# Reading a Nanobody Interface, Edit by Edit

The target is a putative pterin-4-alpha-carbinolamine dehydratase from Gammaproteobacteria.

Target sequence: MMKLSEMTCEACQADAPQLTDEQLAEGLAQLSDWRCETIDDVQQLHRSFSFDDFAYAFIFVAQVAEIAMEHDHHPRILLEYGKVEVHWWTHKIKGLHQNDLVMAAKTDQLLDANE

Starting binder, a nanobody numbered sequentially from its first residue: QVQLVESGGGLVQAGGSLRLSCAASGRNLFLPLMGWFRQAQGKEREFVATIYWGGLGTYYTNSVKGRFTISRDDATNTVYLQMNSLKPEDTAIYYCAASRSFILYRFVRGESVQYWGQGTQVTVSS

Folding the sequences together gives this model.
């Protein structure tokens, strides 16, 4: 069984169906620190990340930006002193696609070497 | 293209110190991560330490924490490794490494390293 972080993003048509509740629940089982939130009528995956200072938080933003450009799938990122919030959703369908689960997992993977 | 040239290796007794240097030259010298790997005889190359440009963060493999210090001079595109309290198990060829990626785990695994130096030998006698 392939981990979400090992998958690649796929092309998404504007009429692609959003994730079902079952698909979302299965994906979130692999993403323990992510929550599904509805903001401005759009379901989004959201996680907050904490860091010691602004420099470490900025580095994390740069890492997230790098994987976003790599996969041509872009999040909303909020940067504050010692804190980064990341939101994934698929603009074309105004909601959640498998790609959003994949990118959330890849976002988590960015922390692996920090230990 | 970027060229990395290491210096500062040599023979030292256990408990001693050495300072390695690595100068980057060439074109397009923005290198978010620069660092050091090492390879002991008969072993795989392993990550030692890395530093982000601007000194924004440093990371070390566990076996060298507290003994090695990485630093960087962005004006000269040079990275340094101060190695104190050296042990025989630190004996290896030390390679300078650099990447245009910001992603730490890829660098630590060697996956994103785009430029390698030729290596400098460090030998620690008991």
């Amino acid at each position: 069984m392939m981990k979400l972080s090992e998958m690649t993003c796929e092309a998404c048509q504007a009429d692609a169906p959003q994730l079902t509740d079952e698909q979302l629940a299965e994906g979130l089982a692999q993403l323990s620190d992510w929550r599904c939130e509805t903001i401005d009528d759009v379901q989004q995956l959201h996680r907050s990340f904490s860091f010691d200072d602004f420099a470490y938080a900025f580095i994390f933003v740069a890492q997230v930006a790098e994987i976003a450009m790599e996969h041509d799938h872009h999040p909303r990122i909020l940067l504050e002193y010692g804190k980064v919030e990341v939101h994934w959703w698929t603009h074309k369908i105004k909601g959640l696609h498998q790609n959003d689960l994949v990118m959330a997992a890849k976002t988590d993977q960015l922390l692996d070497a920090n230990e | 293209q970027v060229q990395l040239v290491e210096s500062g290796g040599g023979l030292v007794q256990a408990g001693g110190s050495l300072r390695l240097s690595c100068a980057a030259s060439g074109r397009n010298l923005f290198l978010p991560l620069m660092g050091w790997f090492r390879q002991a005889q008969g072993k795989e190359r392993e990550f030692v330490a890395t530093i982000y440009w601007g000194g924004l963060g440093t990371y070390y493999t566990n076996s060298v924490k507290g003994r090695f210090t990485i630093s960087r001079d962005d004006a000269t595109n040079t990275v340094y490794l101060q190695m104190n309290s050296l042990k025989p198990e630190d004996t290896a060829i030390y390679y300078c490494a650099a990447s245009r990626s910001f992603i730490l785990y890829r660098f630590v695994r060697g996956e994103s390293v785009q430029y390698w130096g030729q290596g400098t030998q460090v030998t620690v006698s008991s």

Every structure and every ranking below is a computed estimate, and only experiments could confirm them.

## 1. Variant R106M

The first variant makes a single edit in the binder's CDR3 loop, replacing Arg106 with methionine. It is expected to hurt binding, so the starting design remains the baseline. In the baseline model, the binder's Arg106 forms a salt bridge with the target's Glu70. Met106 has no steady contact with the target at all. The likely reason is charge: methionine is neutral and cannot pair with an acidic glutamate.

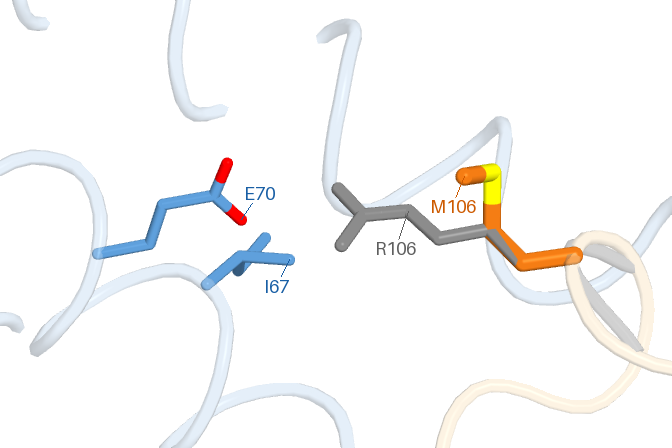
Close-up of R106M, with the old side chain in gray, the new one in orange, and target residues Ile67 and Glu70 in blue. In every panel, a dashed line is a polar contact in that particular model; the description keeps to bonds found in a majority of the models.

## 2. Variant Y52V/R106Y

This variant makes two edits, Tyr52 to valine in CDR2 and Arg106 to tyrosine in CDR3. The pair ranks worse than the baseline and is not carried forward. Beforehand, the binder's Tyr52 rests against the target's Ile59 and hydrogen-bonds to its Gln63, while Arg106 holds its salt bridge to Glu70. The model does not place either new side chain reliably, so the new contacts cannot be read. Neither replacement can form a salt bridge, and valine also lacks a polar group to offer Gln63. Because the edits come together, the loss cannot be assigned to one of them.

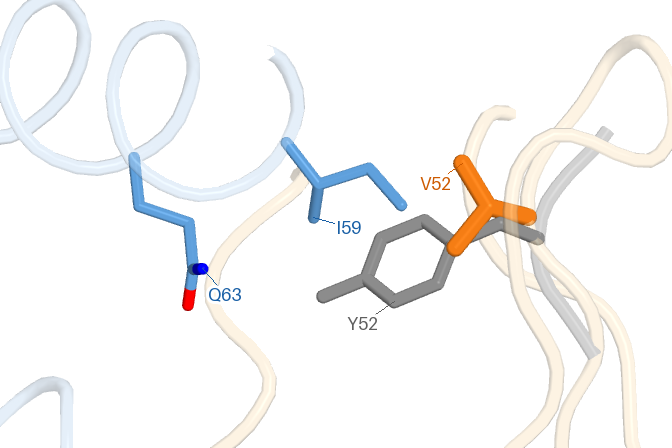
Close-up of Y52V, with target residues Ile59 and Gln63.

## 3. Variant L56W/F102W

Two edits bring in tryptophan: L56W in CDR2 and F102W in CDR3. The calculation favors this variant, and it becomes the new baseline. Leu56 of the binder touches only the target's Ile59, whereas Trp56 reaches Ala55, Phe58 and Ile59. At position 102, the listed contacts are the same before and after: packing against the target's Ala62 and Gln63, plus backbone hydrogen bonds to Gln63 and Glu66. The binder's Trp53 loses its contact with Phe58. A plausible reason for the gain is that large aromatic side chains cover more of this greasy helical surface, but the variant does not show how much each edit contributes.

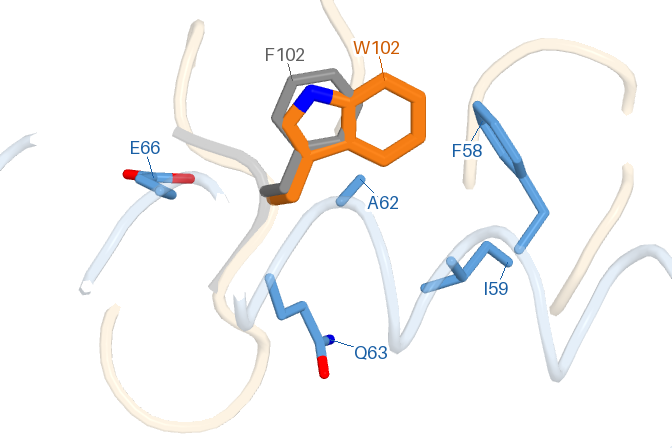
Close-up of F102W, with target residues Phe58, Ile59, Ala62, Gln63 and Glu66.

## 4. Variant Y105S

Here the binder's Tyr105, in CDR3, becomes serine. The variant scores below the baseline, which stays in place. Tyr105 makes a hydrogen bond to the target's Gln109 and packs against both Gln109 and Leu110. Ser105 loses all of these and touches Ala113 instead. Serine is polar but small, so it probably cannot replace the surface that the tyrosine ring covers.

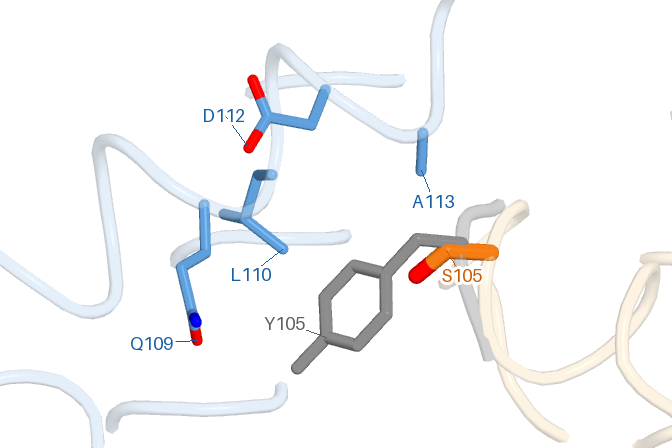
Close-up of Y105S, with target residues Gln109, Leu110, Asp112 and Ala113.

## 5. Variant Y105L

The same CDR3 tyrosine is now replaced by leucine, which is greasy rather than polar. This edit is strongly disfavored by the calculation, and the baseline is unchanged. Leu105 loses the hydrogen bond to the target's Gln109 and the packing on Gln109 and Leu110, and it contacts Ala113 instead. The binder's Arg106 gains a salt bridge with the target's Glu66, yet the variant still falls far behind. Leucine's side chain has no polar group, so it cannot restore the hydrogen bond, which may be part of the cost.

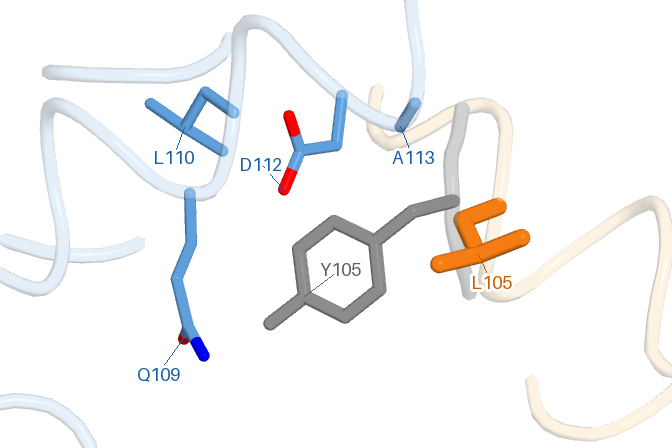
Close-up of Y105L, with target residues Gln109, Leu110, Asp112 and Ala113.

## 6. Variant N28D

Attention moves to CDR1, where Asn28 of the binder becomes aspartate. This variant ranks better than the baseline and replaces it. Neither the old side chain nor the new one has a steady contact with the target, and no other contact changes. The edit adds a negative charge, but the contacts do not explain why that should help.

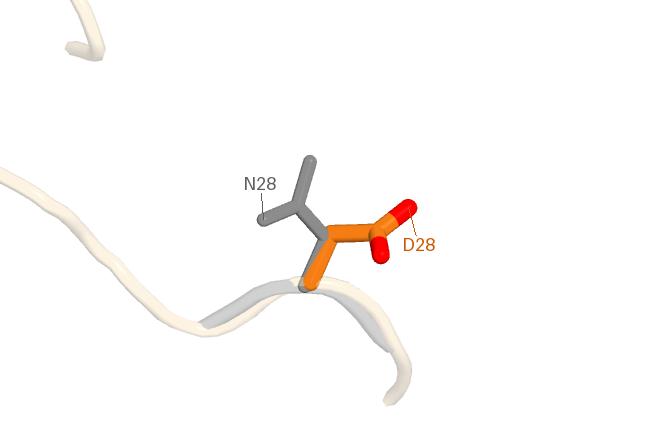
Close-up of N28D, with no target residue near enough to be drawn.

## 7. Variant I103L/V108M

Two greasy CDR3 residues are exchanged for other greasy ones, Ile103 for leucine and Val108 for methionine. The variant is expected to be a much weaker binder, so the baseline holds. Ile103 packs on the target's Gln63, Glu66 and Leu110; Leu103 keeps the first two but trades Leu110 for Ile67. Val108 only grazes Ala113, and Met108 has no steady contact. Nearby, the binder's Leu104 loses Ala113, and Tyr105 loses its packing on Gln109 and Leu110. Similar greasiness evidently does not guarantee a similar fit, though the two edits cannot be separated here.

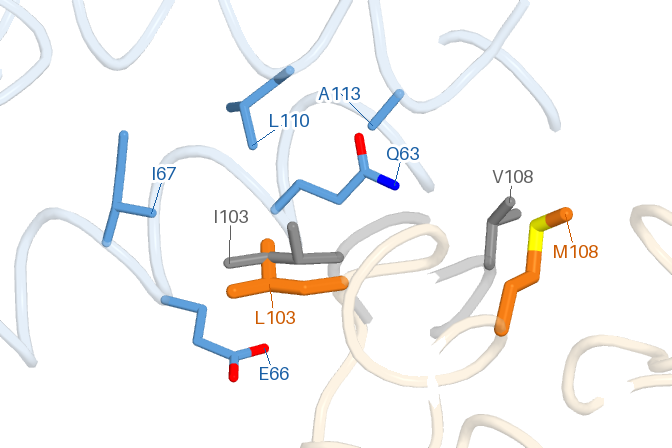
Close-up of I103L/V108M, with target residues Gln63, Glu66, Ile67, Leu110 and Ala113.

## 8. Variant V108K

This edit puts a lysine at position 108 of the binder's CDR3. It scores about level with the baseline and is not carried forward. Val108 has only a slight contact with the target's Ala113. Lys108 packs on that residue and also hydrogen-bonds to its backbone. The model therefore shows more contact without a better ranking, and the contacts alone do not say what offsets the gain.

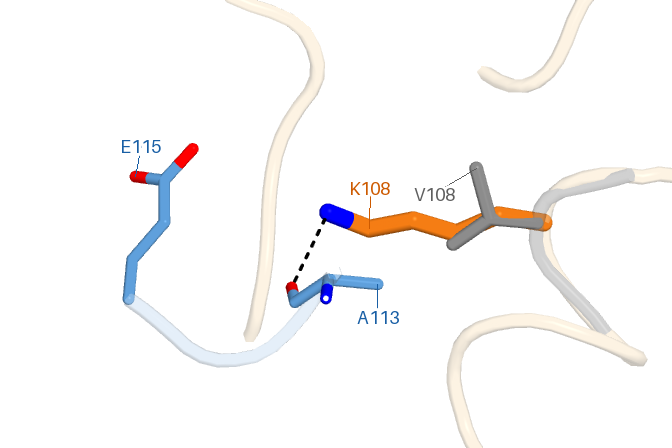
Close-up of V108K, with target residues Ala113 and Glu115.

## 9. Variant W102F

Position 102 in CDR3 returns from tryptophan to phenylalanine, while Trp56 stays. The variant ranks worse than the baseline, which therefore keeps Trp102. Phe102 retains the listed packing on the target's Ala62 and Gln63 and the backbone hydrogen bonds to Gln63 and Glu66. The binder's Trp56, however, loses its contact with Ile59. Phenylalanine is aromatic but smaller, so it probably buries less surface. Since this edit stands alone, it supports a favorable role for Trp102 itself.

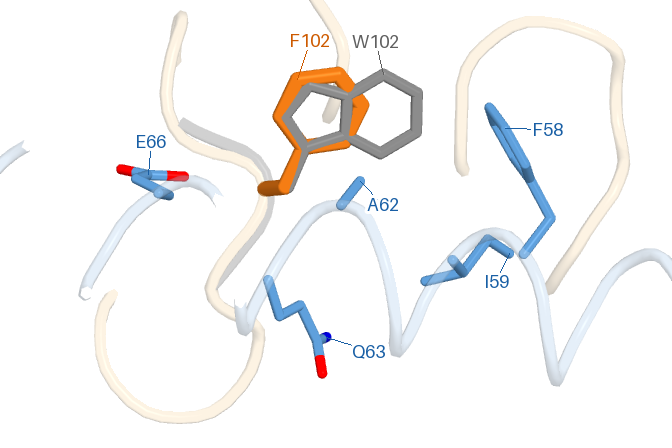
Close-up of W102F, with target residues Phe58, Ile59, Ala62, Gln63 and Glu66.

## 10. Variant W56L/L104P

One edit returns Trp56 in CDR2 to leucine, and the other changes Leu104 in CDR3 to proline. Together they rank far below the baseline, and neither is kept. Leu56 still contacts the target's Ala55, Phe58 and Ile59. Pro104 has only faint contact with Gln63, Ala113 and Asn114, where Leu104 packed on Ala113. The binder's Tyr105 also loses its packing on Gln109 and Leu110, although Arg106 gains a salt bridge with Glu66. Proline is rigid and may disturb the loop, but this pairing cannot prove that it is the main cause.

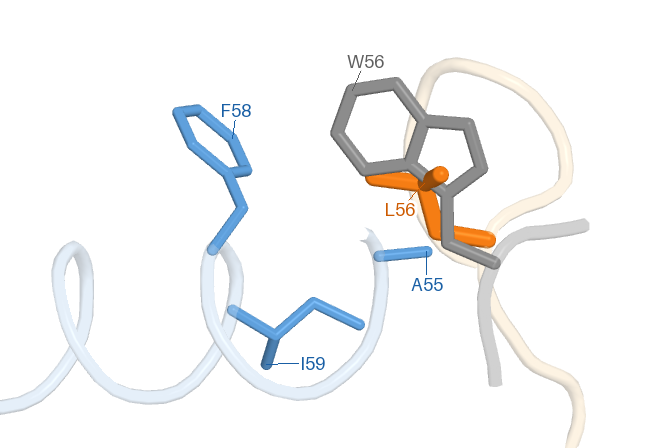
Close-up of W56L, with target residues Ala55, Phe58 and Ile59.

## 11. Variant G57A

In CDR2, Gly57 of the binder becomes alanine, a change of one methyl group. The edit is expected to help, and the variant becomes the new baseline. Gly57 lightly touches the target's Tyr56 and Ile59, while Ala57 packs on Tyr56. Contacts to the target's Gln63 also shift: the backbone of Leu104 gains a hydrogen bond to it, Tyr52 loses one, and Trp102 loses both its backbone hydrogen bond and its packing there. The added methyl may help by giving Tyr56 a small greasy partner, although the wider rearrangement leaves its share uncertain.

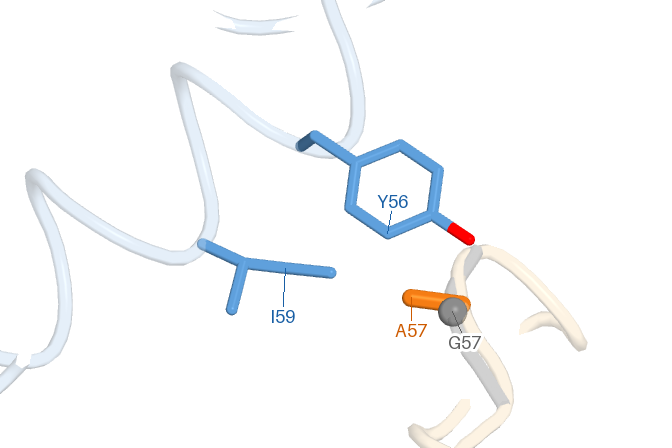
Close-up of G57A, with target residues Tyr56 and Ile59.

## 12. Variant L31F

Leu31, in the binder's CDR1, becomes phenylalanine. The variant ranks about the same as the baseline, which is retained. Neither side chain makes a steady contact with the target, and no other contact changes. A larger greasy group probably matters little where it meets no partner.

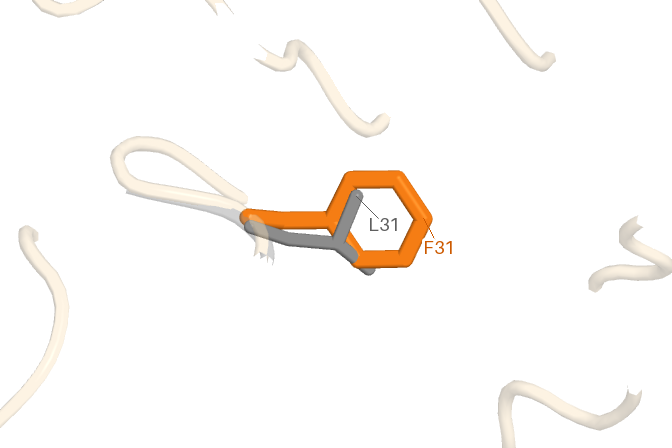
Close-up of L31F, with no target residue near enough to be drawn.

## 13. Variant R106H

Arg106 in CDR3 is edited again, this time to histidine. The calculation places this variant far below the baseline, so arginine stays. The salt bridge to the target's Glu70 disappears, and His106 makes no steady contact in its place. Histidine is usually mostly neutral at physiological pH, which makes it an unreliable substitute for arginine's lasting positive charge.

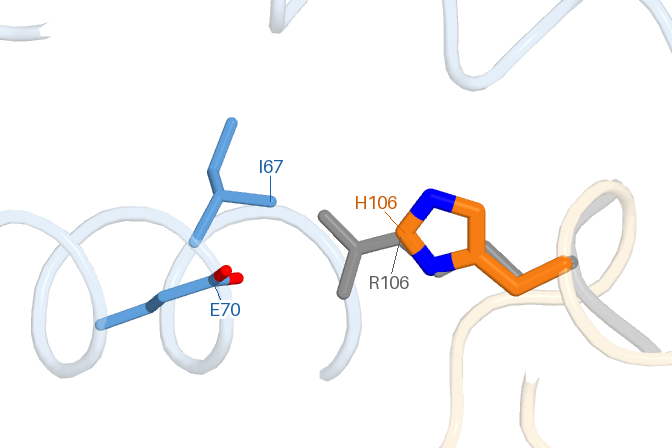
Close-up of R106H, with target residues Ile67 and Glu70.

## 14. Variant Y105D

Tyr105 in CDR3 now becomes aspartate, which is small and negatively charged. It is expected to be a far weaker binder, and the baseline is unchanged. The hydrogen bond to the target's Gln109 and the packing on Gln109 and Leu110 are lost, leaving Asp105 against Ala113. Leu104 loses its contacts with Gln63 and Ala113. Tyr52 and Trp102 regain theirs with Gln63, but this does not rescue the ranking. A negative charge also seems poorly suited to a surface that already presents Glu66, Glu70 and Asp112.

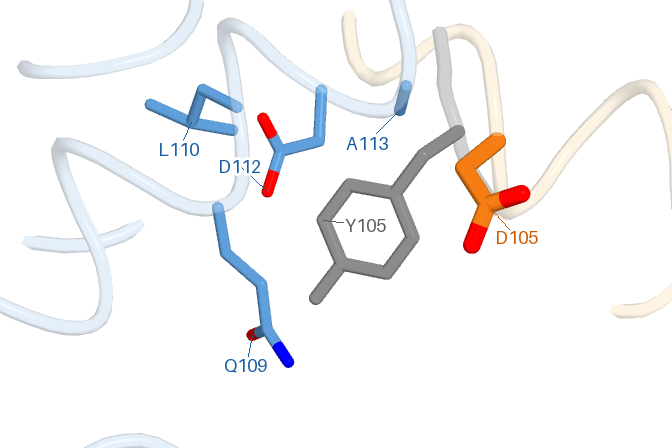
Close-up of Y105D, with target residues Gln109, Leu110, Asp112 and Ala113.

## 15. Variant Y105W

The next edit keeps an aromatic ring at position 105 but exchanges tyrosine for the larger tryptophan. The variant scores far below the baseline and is set aside. Trp105 packs on the target's Ala113 and makes none of Tyr105's contacts with Gln109 and Leu110. Aromatic character alone is apparently not enough here; tryptophan's greater size may prevent it from taking tyrosine's place.

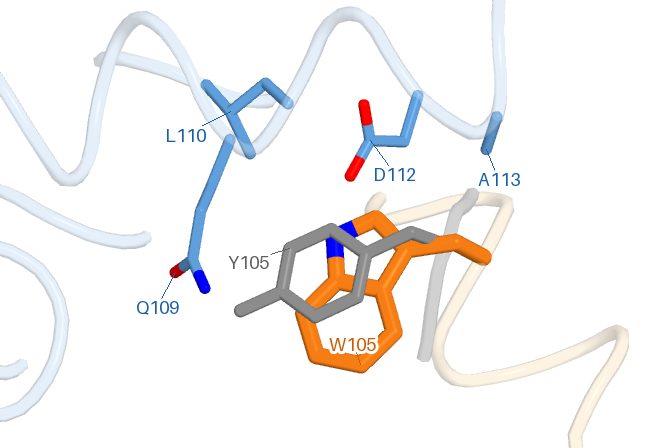
Close-up of Y105W, with target residues Gln109, Leu110, Asp112 and Ala113.

## 16. Variant V108K/Q114D

Two CDR3 edits are combined, Val108 to lysine and Gln114 to aspartate. The variant ranks about even with the baseline, which stays as it was. Val108 packs on the target's Ala113; Lys108 instead hydrogen-bonds to that residue's backbone. Position 114 has no steady target contact before or after. Around Gln63, Tyr52 and Trp102 regain contacts while Leu104 loses its backbone hydrogen bond. These exchanges may roughly balance, but the contacts cannot establish that.

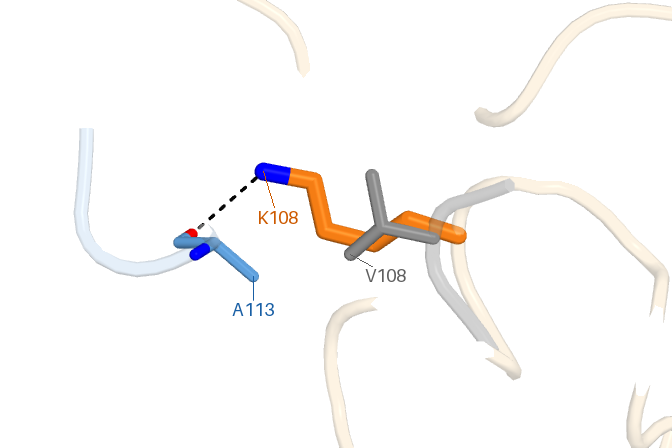
Close-up of V108K, with target residue Ala113.

## The best design

The best-ranked design is the G57A variant, which carries L56W, F102W, N28D and G57A together. It is predicted to bind far better than the starting design.

Final binder sequence: QVQLVESGGGLVQAGGSLRLSCAASGRDLFLPLMGWFRQAQGKEREFVATIYWGGWATYYTNSVKGRFTISRDDATNTVYLQMNSLKPEDTAIYYCAASRSWILYRFVRGESVQYWGQGTQVTVSS

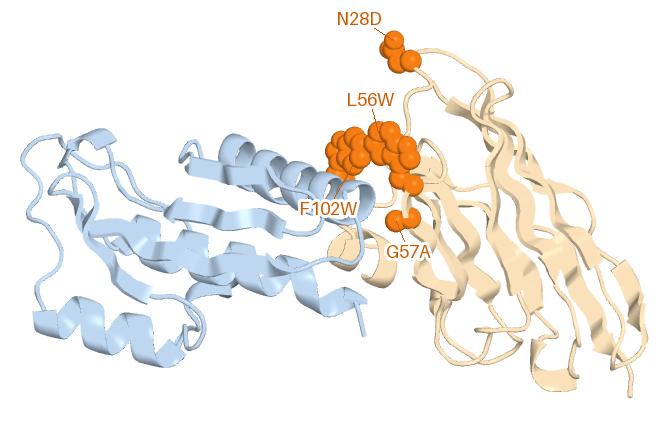
The whole final complex, with the target in pale blue, the binder in pale orange, and the side chains that differ from the start as orange spheres.

## What this target wants from a binder

The predictions favor a binder whose CDR2 and CDR3 loops cover a greasy helical surface while answering the charges around it. Position 106 calls for arginine, paired with the target's Glu70. Methionine and histidine both rank worse there, as does tyrosine, though tyrosine was only tried alongside Y52V. Arg109 forms a similar salt bridge with Asp112, but it was never edited.

Position 105 calls specifically for tyrosine, which combines a hydrogen bond to Gln109 with packing on Gln109 and Leu110. Serine, leucine, aspartate and tryptophan all lose those contacts and rank worse, so polarity, greasiness or an aromatic ring alone does not suffice.

At position 102, tryptophan is favored over phenylalanine near Ala62. Tryptophan at 56 is a reasonable choice against Ala55 and Phe58, but its own effect was never isolated. A small alanine at 57, beside Tyr56, is favored over glycine. Keeping Ile103 and Leu104 is prudent, since the variants that changed them fell far behind, though always with a second edit present.

Away from these contacts, aspartate at 28 is favored for reasons the model does not reveal, and phenylalanine at 31 changes little. Position 108 accepts valine or lysine about equally. The main things to avoid are removing the positive charge at 106, replacing Tyr105, and assuming that an extra contact must mean stronger predicted binding.